Nanobody variants against a bacterial putative pterin-4-alpha-carbinolamine dehydratase

An aspartate stood out at the edge of an otherwise largely nonpolar site on the target, a bacterial putative pterin-4-alpha-carbinolamine dehydratase. It lay in a loop just ahead of an alanine-rich helix. All structures and outcomes described here were computed, with each design judged at its predicted interface, and none was measured.

Target sequence: MTPLARRTCTPHSQGAPPLSGQALRELAVQLPQWTVLDESRLQREFRFPDFAAALAFTNAVAAVAEQQNHHPDIHLAWGRVRVELWTHSAGGLTEADFIVAARIDALAR

Starting nanobody: QLQLVESGGGLVQAGGSMRLSCAASRNVNFFYMGWHRQAPGKQRELVAKIIDDLDKYADSVKGRFTISRDNTKNTVYLQMNSLKVEDTAVYYCAALNVVTGPTYWGQGTQVTVSS

Folding the sequences together gives this model.
């Protein structure tokens, strides 16, 4: 099984439902530092020593998003970056959200 | 594990210039890279630091020192111009992983500025 961080996002199929139940839980267990909110959002806050480090991380997250053509909401503040992922066309979470989250986790490695 | 190796130190006359290099054993793209120095009888102090293209300097070296990096060589530089006797110290390269937190240090290189 290819690890999430090495998978590539595919476009969400029109009409396909968001992940739920066991399928969602099986992916969520692979990302223990991310919070699943309302079965519809992935969220993680990263902390940094200052604004410049937080900005550098924000730019790296943006590069992942562009490479995967799947984009989070990013909240940048002094010493903090909060990343929120969901798939608008699905109205919830898809595998793409988990792939991008895993790739973001890999940036710190 | 990350290893840092400084080079370029030595003896230089006041008013002169010197360039220090710090070679990292691996990619340091998300590391805050920095130079610190410790003069005899003093505590180690930050001289300059850089993440991406954002740099910061201690007040005592602003306008005289420039930190830069070459990511293709995993190397960080400190260009020191208009050197003063008080710049005499052991200079250490430091790398901080901004997400995981540990700081890695080099062995240090001596810079001696003679009048």
């Amino acid at each position: 099984m290819t690890p999430l961080a090495r998978r590539t996002c595919t476009p969400h199929s029109q009409g396909a439902p968001p992940l739920s139940g066991q399928a969602l839980r099986e992916l969520a267990v692979q990302l223990p530092q991310w919070t699943v909110l309302d079965e519809s959002r992935l969220q993680r806050e990263f902390r940094f020593p200052d604004f410049a480090a937080a900005l550098a991380f924000t730019n790296a997250v943006a590069a992942v998003a562009e490479q995967q053509n799947h984009h989070p909401d990013i909240h940048l503040a002094w010493g903090r970056v909060r990343v929120e992922l969901w798939t608008h066309s699905a109205g919830g979470l898809t595998e793409a959200d988990f792939i991008v989250a895993a790739r973001i986790d890999a940036l710190a490695r | 594990q990350l290893q840092l190796v400084e080079s370029g130190g030595g003896l230089v006359q006041a008013g002169g210039s010197m360039r220090l290099s710090c070679a990292a054993s691996r990619n340091v793209n998300f590391f805050y890279m920095g130079w610190h120095r410790q003069a005899p009888g003093k505590q180690r102090e930050l001289v300059a630091k850089i993440i991406d293209d954002l740099d910061k300097y201690a007040d005592s070296v602003k306008g005289r020192f420039t930190i830069s990096r070459d990511n293709t060589k995993n190397t960080v530089y400190l260009q020191m111009n208009s050197l003063k006797v008080e710049d005499t110290a052991v200079y250490y390269c430091a790398a901080l992983n901004v997400v995981t937190g540990p700081t890695y240090w080099g062995q240090g290189t001596q810079v001696t500025v003679s009048s």

Residues were numbered sequentially along each chain, without an antibody numbering scheme. In the starting model, binder Y32 (CDR1) and K49 (CDR2) met that aspartate, target D50. Binder F30, I51, D52 and L54 lay along the helix, while N97, V98 and V99 of CDR3 reached from target F48 to A108. Every mutation was in the binder.

1. Y32F removed the hydroxyl from a CDR1 tyrosine that rested against target P49, D50 and A53 and hydrogen-bonded to D50. Predicted binding was greatly reduced relative to the starting design. No reliable pose emerged, and since the ring was retained, the missing hydrogen bond was the likely cause.

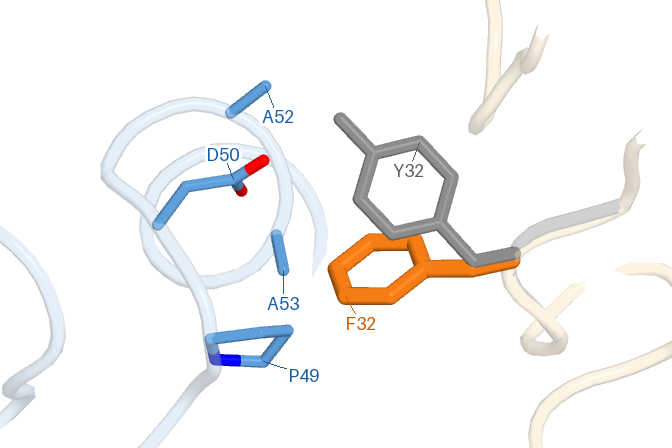
Y32F laid onto the earlier pose near target P49, D50 and A53, with the old side chain gray, the new one orange and target residues blue. The close-ups each come from a single predicted structure, whose polar contacts are dashed; some don't hold up in repeat predictions, and the text doesn't count them.

2. D52S shortened a CDR2 aspartate that leaned on target A56. Predicted binding was essentially unchanged, and the starting design was kept. The serine only grazed A56, while binder V98 gained contact with target P49. The charge at binder position 52 apparently contributed little.

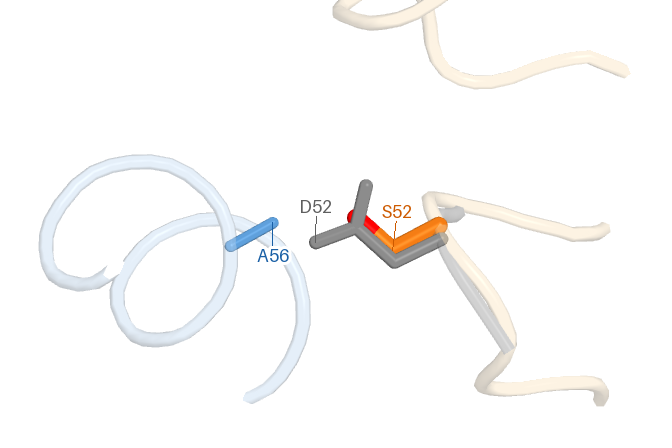
D52S beside target A56.

3. F30D, N97V and V99L altered CDR1 and CDR3. F30 had contacted target A60 and L107, N97 had hydrogen-bonded to the backbone of A108, and V99 had met F48, F57 and A108. The variant was predicted to bind far worse and could not be placed with confidence. A charge on a nonpolar patch was one plausible cause, though no mutation was isolated.

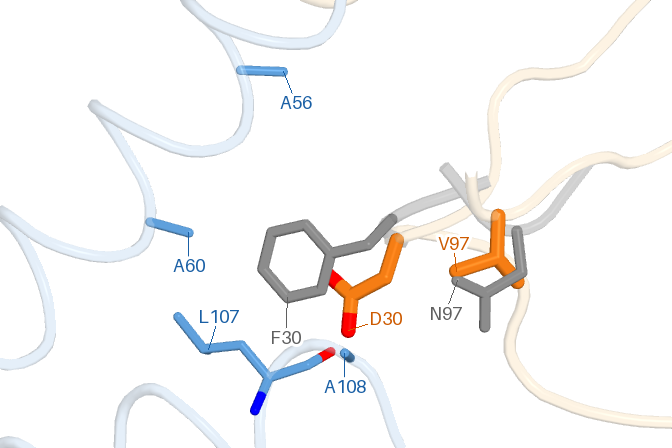
F30D and N97V on the earlier pose, with target A56, A60, L107 and A108.

4. F30L exchanged the CDR1 ring lying on target A60 and L107 for a smaller aliphatic side chain. Predicted binding was greatly improved, making this the best design so far. Leucine kept those partners and added target A56 and F57, although binder V99 lost its packing against target F48. Leucine probably fitted this part of the helix more closely than the rigid ring had.

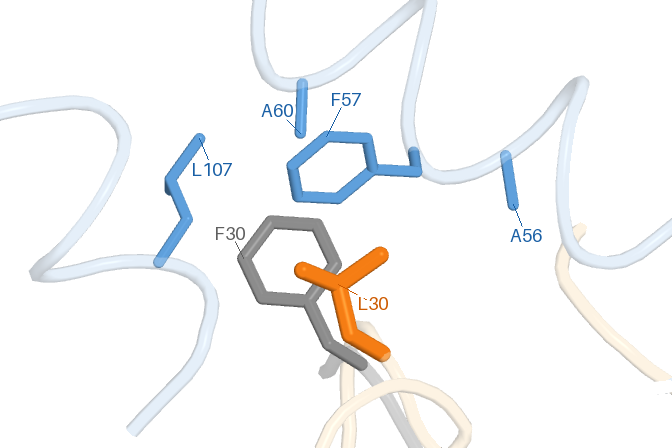
F30L among target A56, F57, A60 and L107.

5. I51W, V98M and V99L enlarged nonpolar residues of the L30 design. In CDR2, I51 had covered target A52, A53 and A56; in CDR3, V98 had touched F48 and A53, and V99 had touched F57 and A108. Predicted binding fell sharply. The model gave no dependable pose, perhaps because the combined bulk held the loops away from the helix.

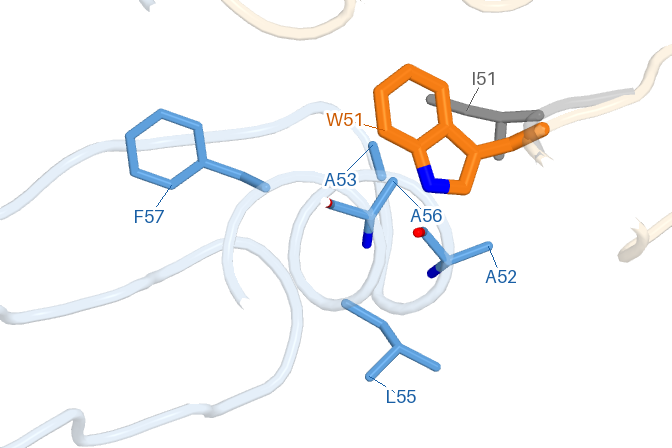
I51W overlaid on the earlier pose, near target A52, A53 and A56.

6. Y32R, V99K and T100L replaced the tyrosine bonded to target D50, the valine against F57 and A108, and a CDR3 threonine that brushed A108. This design was predicted to bind much worse than the best design so far. Its placement was uncertain. Arginine could in principle have paired with D50, but losing the tyrosine or putting lysine on a nonpolar surface may have outweighed any gain.

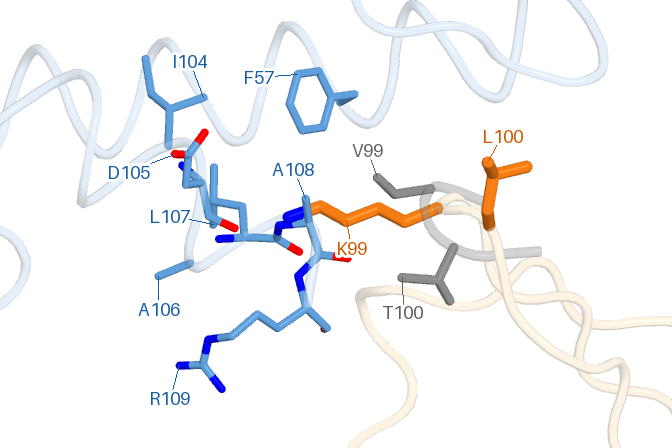
V99K and T100L on the earlier pose, with target F57, L107, A108 and R109.

7. N97R, V98G and V99I rewrote a stretch of CDR3. N97 had lightly touched target A108, V98 had sat against F48 and A53, and V99 against F57 and A108. Predicted binding was reduced. The nanobody adopted a different pose, with I99 on target A62, A63 and E66, R97 skimming A56 and N59, and G98 skimming N59 and A63. These contacts seemed a poor exchange for the original packing against phenylalanines.

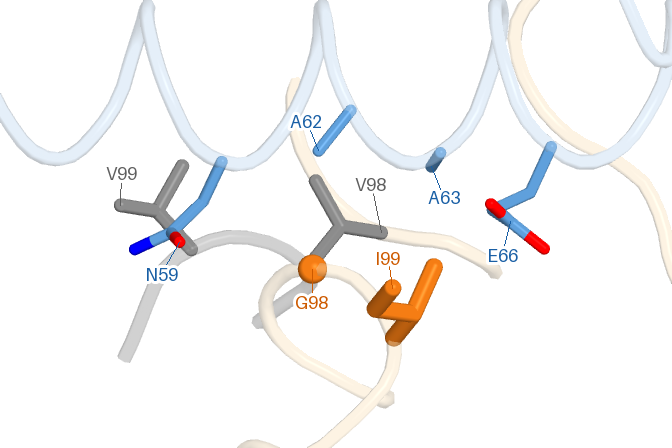
V99I and V98G near target N59, A62, A63 and E66, with the old binder laid onto the new pose.

8. L30F, D52L and V98A changed each CDR. L30 had contacted target A56, F57, A60 and L107, D52 had met A56, and V98 had met F48 and A53. Predicted binding was much reduced, with no trustworthy pose. Phenylalanine had already ranked below leucine at position 30, and trimming V98 may have cost further packing.

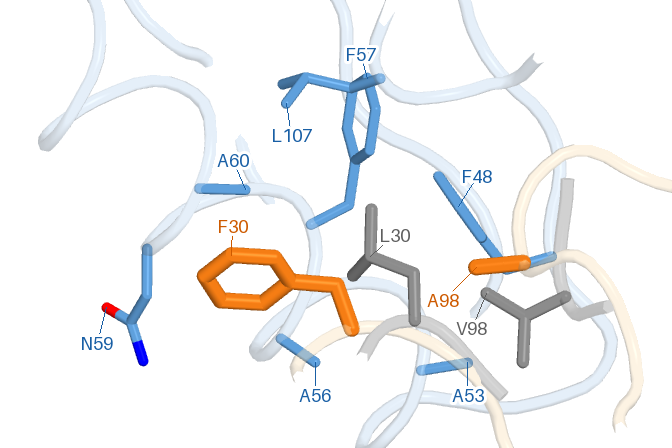
L30F and V98A with target F48, A53, F57, A60 and L107.

9. L30D, D52N and N97D replaced the leucine on the target's nonpolar patch around F57, the aspartate on A56 and the asparagine close to A108. The result was predicted to bind far worse. No convincing complex was modelled. The new carboxylates would probably have been costly to strip of water here, though their separate effects were unresolved.

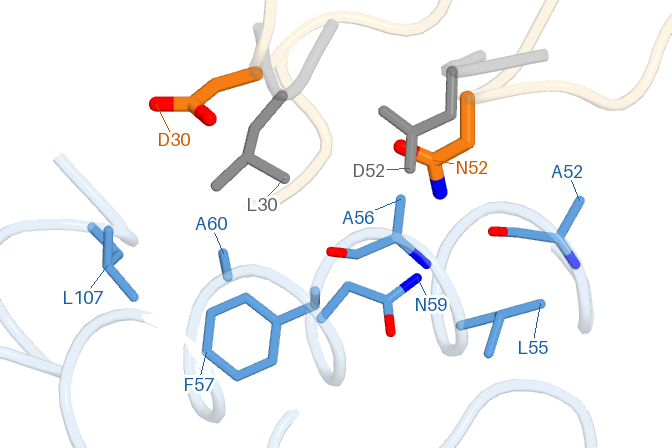
L30D and D52N set on the earlier pose, near target A56, F57, A60 and L107.

10. L30E, Y32W and L54F altered the leucine beside target F57 and L107, the tyrosine bonded to D50, and a CDR2 leucine resting on A52. Predicted binding dropped steeply, and the pose was left in doubt. Glutamate brought charge to a nonpolar patch and tryptophan lacked the tyrosine hydroxyl, so either could have contributed.

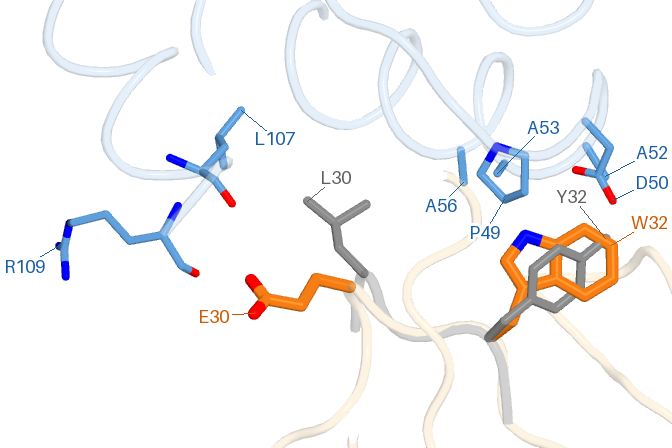
Y32W and L30E on the earlier pose, with target P49, D50, A56 and L107.

11. L30I changed only the branching of the side chain that lay against target A56, F57, A60 and L107. The variant was predicted to bind worse. Isoleucine kept the same neighbours but made only faint contact with them. This suggested that shape mattered as well as hydrophobicity, with a branch next to the backbone filling the space less well.

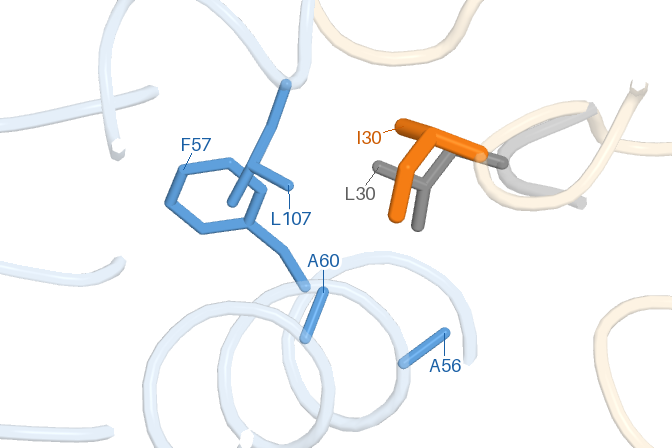
L30I among target A56, F57, A60 and L107.

12. D53G, L54I and N97T replaced a CDR2 aspartate with no consistent target contact, the leucine on target A52 and the asparagine grazing A108. Predicted binding was greatly reduced. Without a reliable pose, the contacts offered no explanation, and the loss could not be assigned to one mutation.

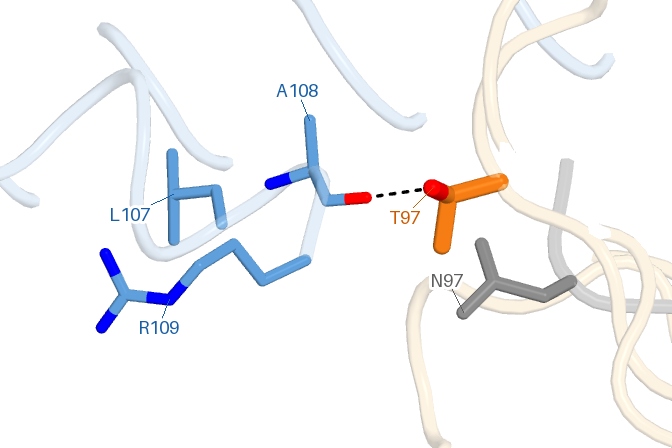
N97T near target L107, A108 and R109.

13. N97D, this time alone, turned the CDR3 amide that lightly touched target A108 into a carboxylate of similar shape. The design was predicted to bind much worse and had no well-defined pose. In the starting model, N97 had hydrogen-bonded to the A108 backbone. An aspartate side chain would not normally donate such a bond, and its charge may have been unfavorable near a backbone carbonyl.

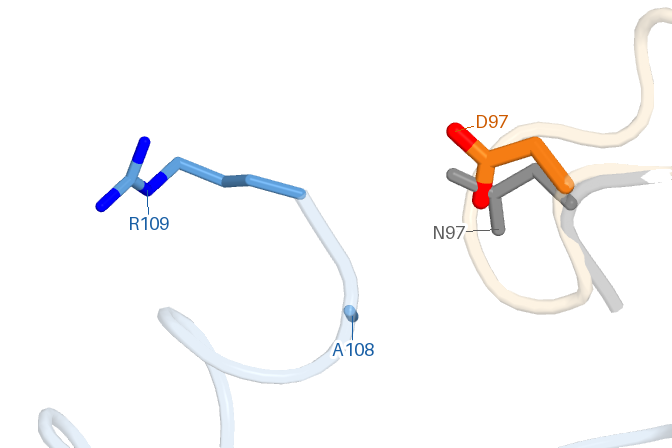
N97D superimposed on the earlier pose, beside target A108 and R109.

14. L30F, I51L and N97H changed the leucine by target F57, the isoleucine spanning A52, A53 and A56, and the asparagine near A108. A large reduction in predicted binding followed, and the complex could not be modelled confidently. The return to phenylalanine probably contributed, while the effects of the other mutations remained unknown.

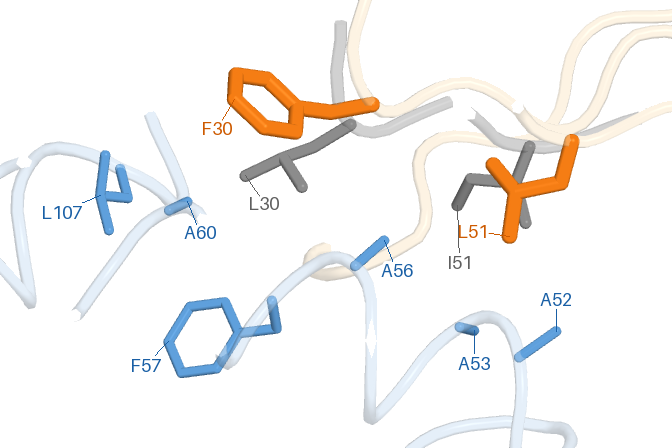
L30F and I51L with target A52, A53, A56, F57, A60 and L107.

15. N97S put a shorter, still neutral and polar residue in place of the asparagine that brushed target A108. Predicted binding was far poorer, with no dependable placement. Added charge therefore could not explain every loss at this position. Together with trial 13, the result suggested that both the reach and the hydrogen-bonding pattern of the amide mattered.

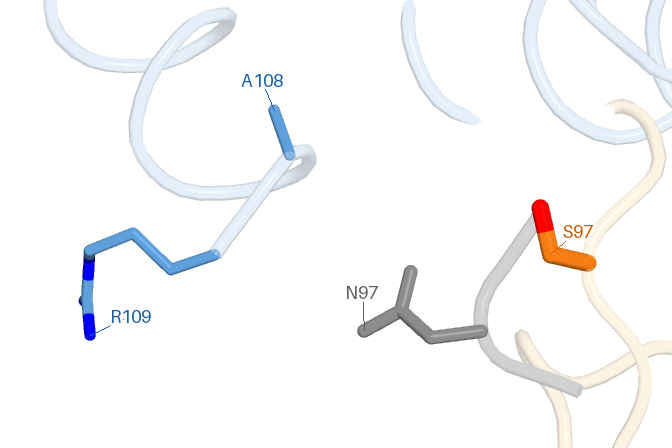
N97S on the earlier pose, beside target A108 and R109.

16. L54T, V98I and T100S altered the CDR2 leucine on target A52, the CDR3 valine on F48 and A53, and the threonine just touching A108. Predicted binding was improved, and this became the best design so far. Each new residue kept its predecessor's partners, while binder L30 lost its packing against target A56. Isoleucine may have filled the space by target F48 more fully, but the contacts did not explain the gain and no mutation was tested alone.

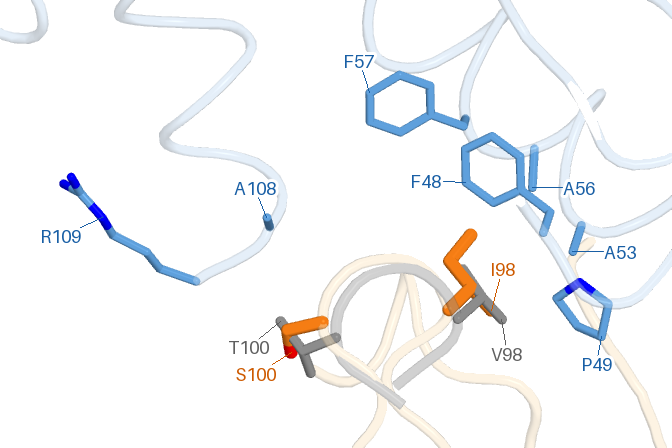
V98I and T100S with target F48, A53, F57 and A108.

17. L30S, Y32V and I98F were made in that new design. L30 had rested on target F57, A60 and L107, Y32 on P49, D50 and A53, and I98 on F48 and A53. The variant was predicted to bind far worse, and its pose was unresolved. Likely costs included lost CDR1 packing, the missing hydrogen bond to D50 and crowding by the new ring.

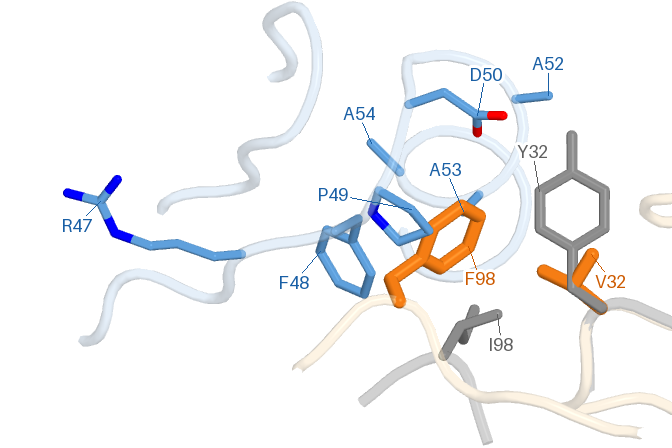
I98F and Y32V laid onto the earlier pose, near target F48, P49, D50 and A53.

18. R26D, D52L and N97M replaced a CDR1 arginine that skimmed target R109, the aspartate on A56, and the asparagine, which in the best design so far hydrogen-bonded to the A108 backbone. Predicted binding was greatly reduced. D26 had no lasting contact, L52 lay against target L55 and A56, and M97 against R109. Binder V99 regained target F48, while Y32 lost A53. The added packing seemingly failed to offset the losses, including the backbone hydrogen bond.

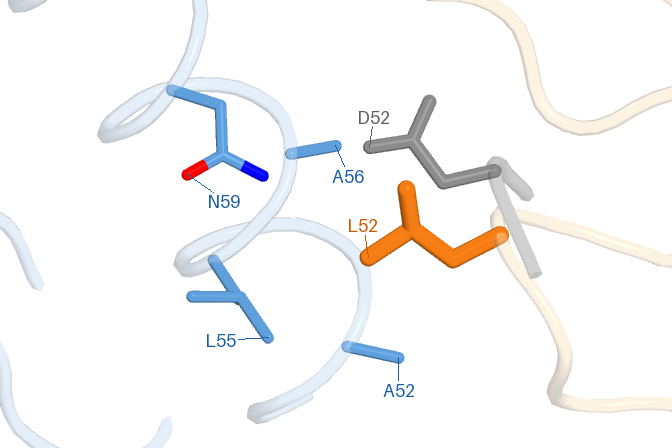
D52L with target A52, L55, A56 and N59.

The highest-ranked design was that of trial 16, which carried F30L, L54T, V98I and T100S. It had a confidently modelled interface and was predicted to bind far better than the starting nanobody.

Final nanobody: QLQLVESGGGLVQAGGSMRLSCAASRNVNLFYMGWHRQAPGKQRELVAKIIDDTDKYADSVKGRFTISRDNTKNTVYLQMNSLKVEDTAVYYCAALNIVSGPTYWGQGTQVTVSS

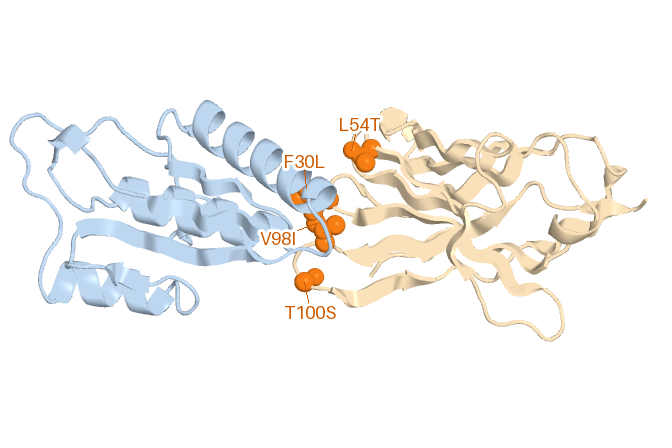
The whole final complex, with the target pale blue, the binder pale orange and side chains that differ from the start as orange spheres.

Against this target, the predictions favored medium-sized aliphatic side chains flanked by specific hydrogen bonds. At binder position 30, leucine suited target F57, A60 and L107 better than phenylalanine or isoleucine. Binder I51 on target A52 and A56, I98 on F48 and A53, and V99 on F57 and A108 completed the nonpolar core, although these positions were varied only in combinations.

On the flanks, the models preferred tyrosine at binder position 32, bonded to target D50, and asparagine at 97, bonded to the backbone of target A108. A binder lysine also formed a salt bridge with D50, K49 at the start and K56 in the final model, but neither was mutated. Binder position 52 tolerated serine, and the top design accommodated small polar residues at 54 and 100.

The predictions disfavored removing the Y32 hydroxyl or replacing N97, even with similar residues. Charged side chains at binder positions 30 or 99 and aromatic ones at 51 or 98 also looked best avoided, though that evidence came only from variants with several mutations.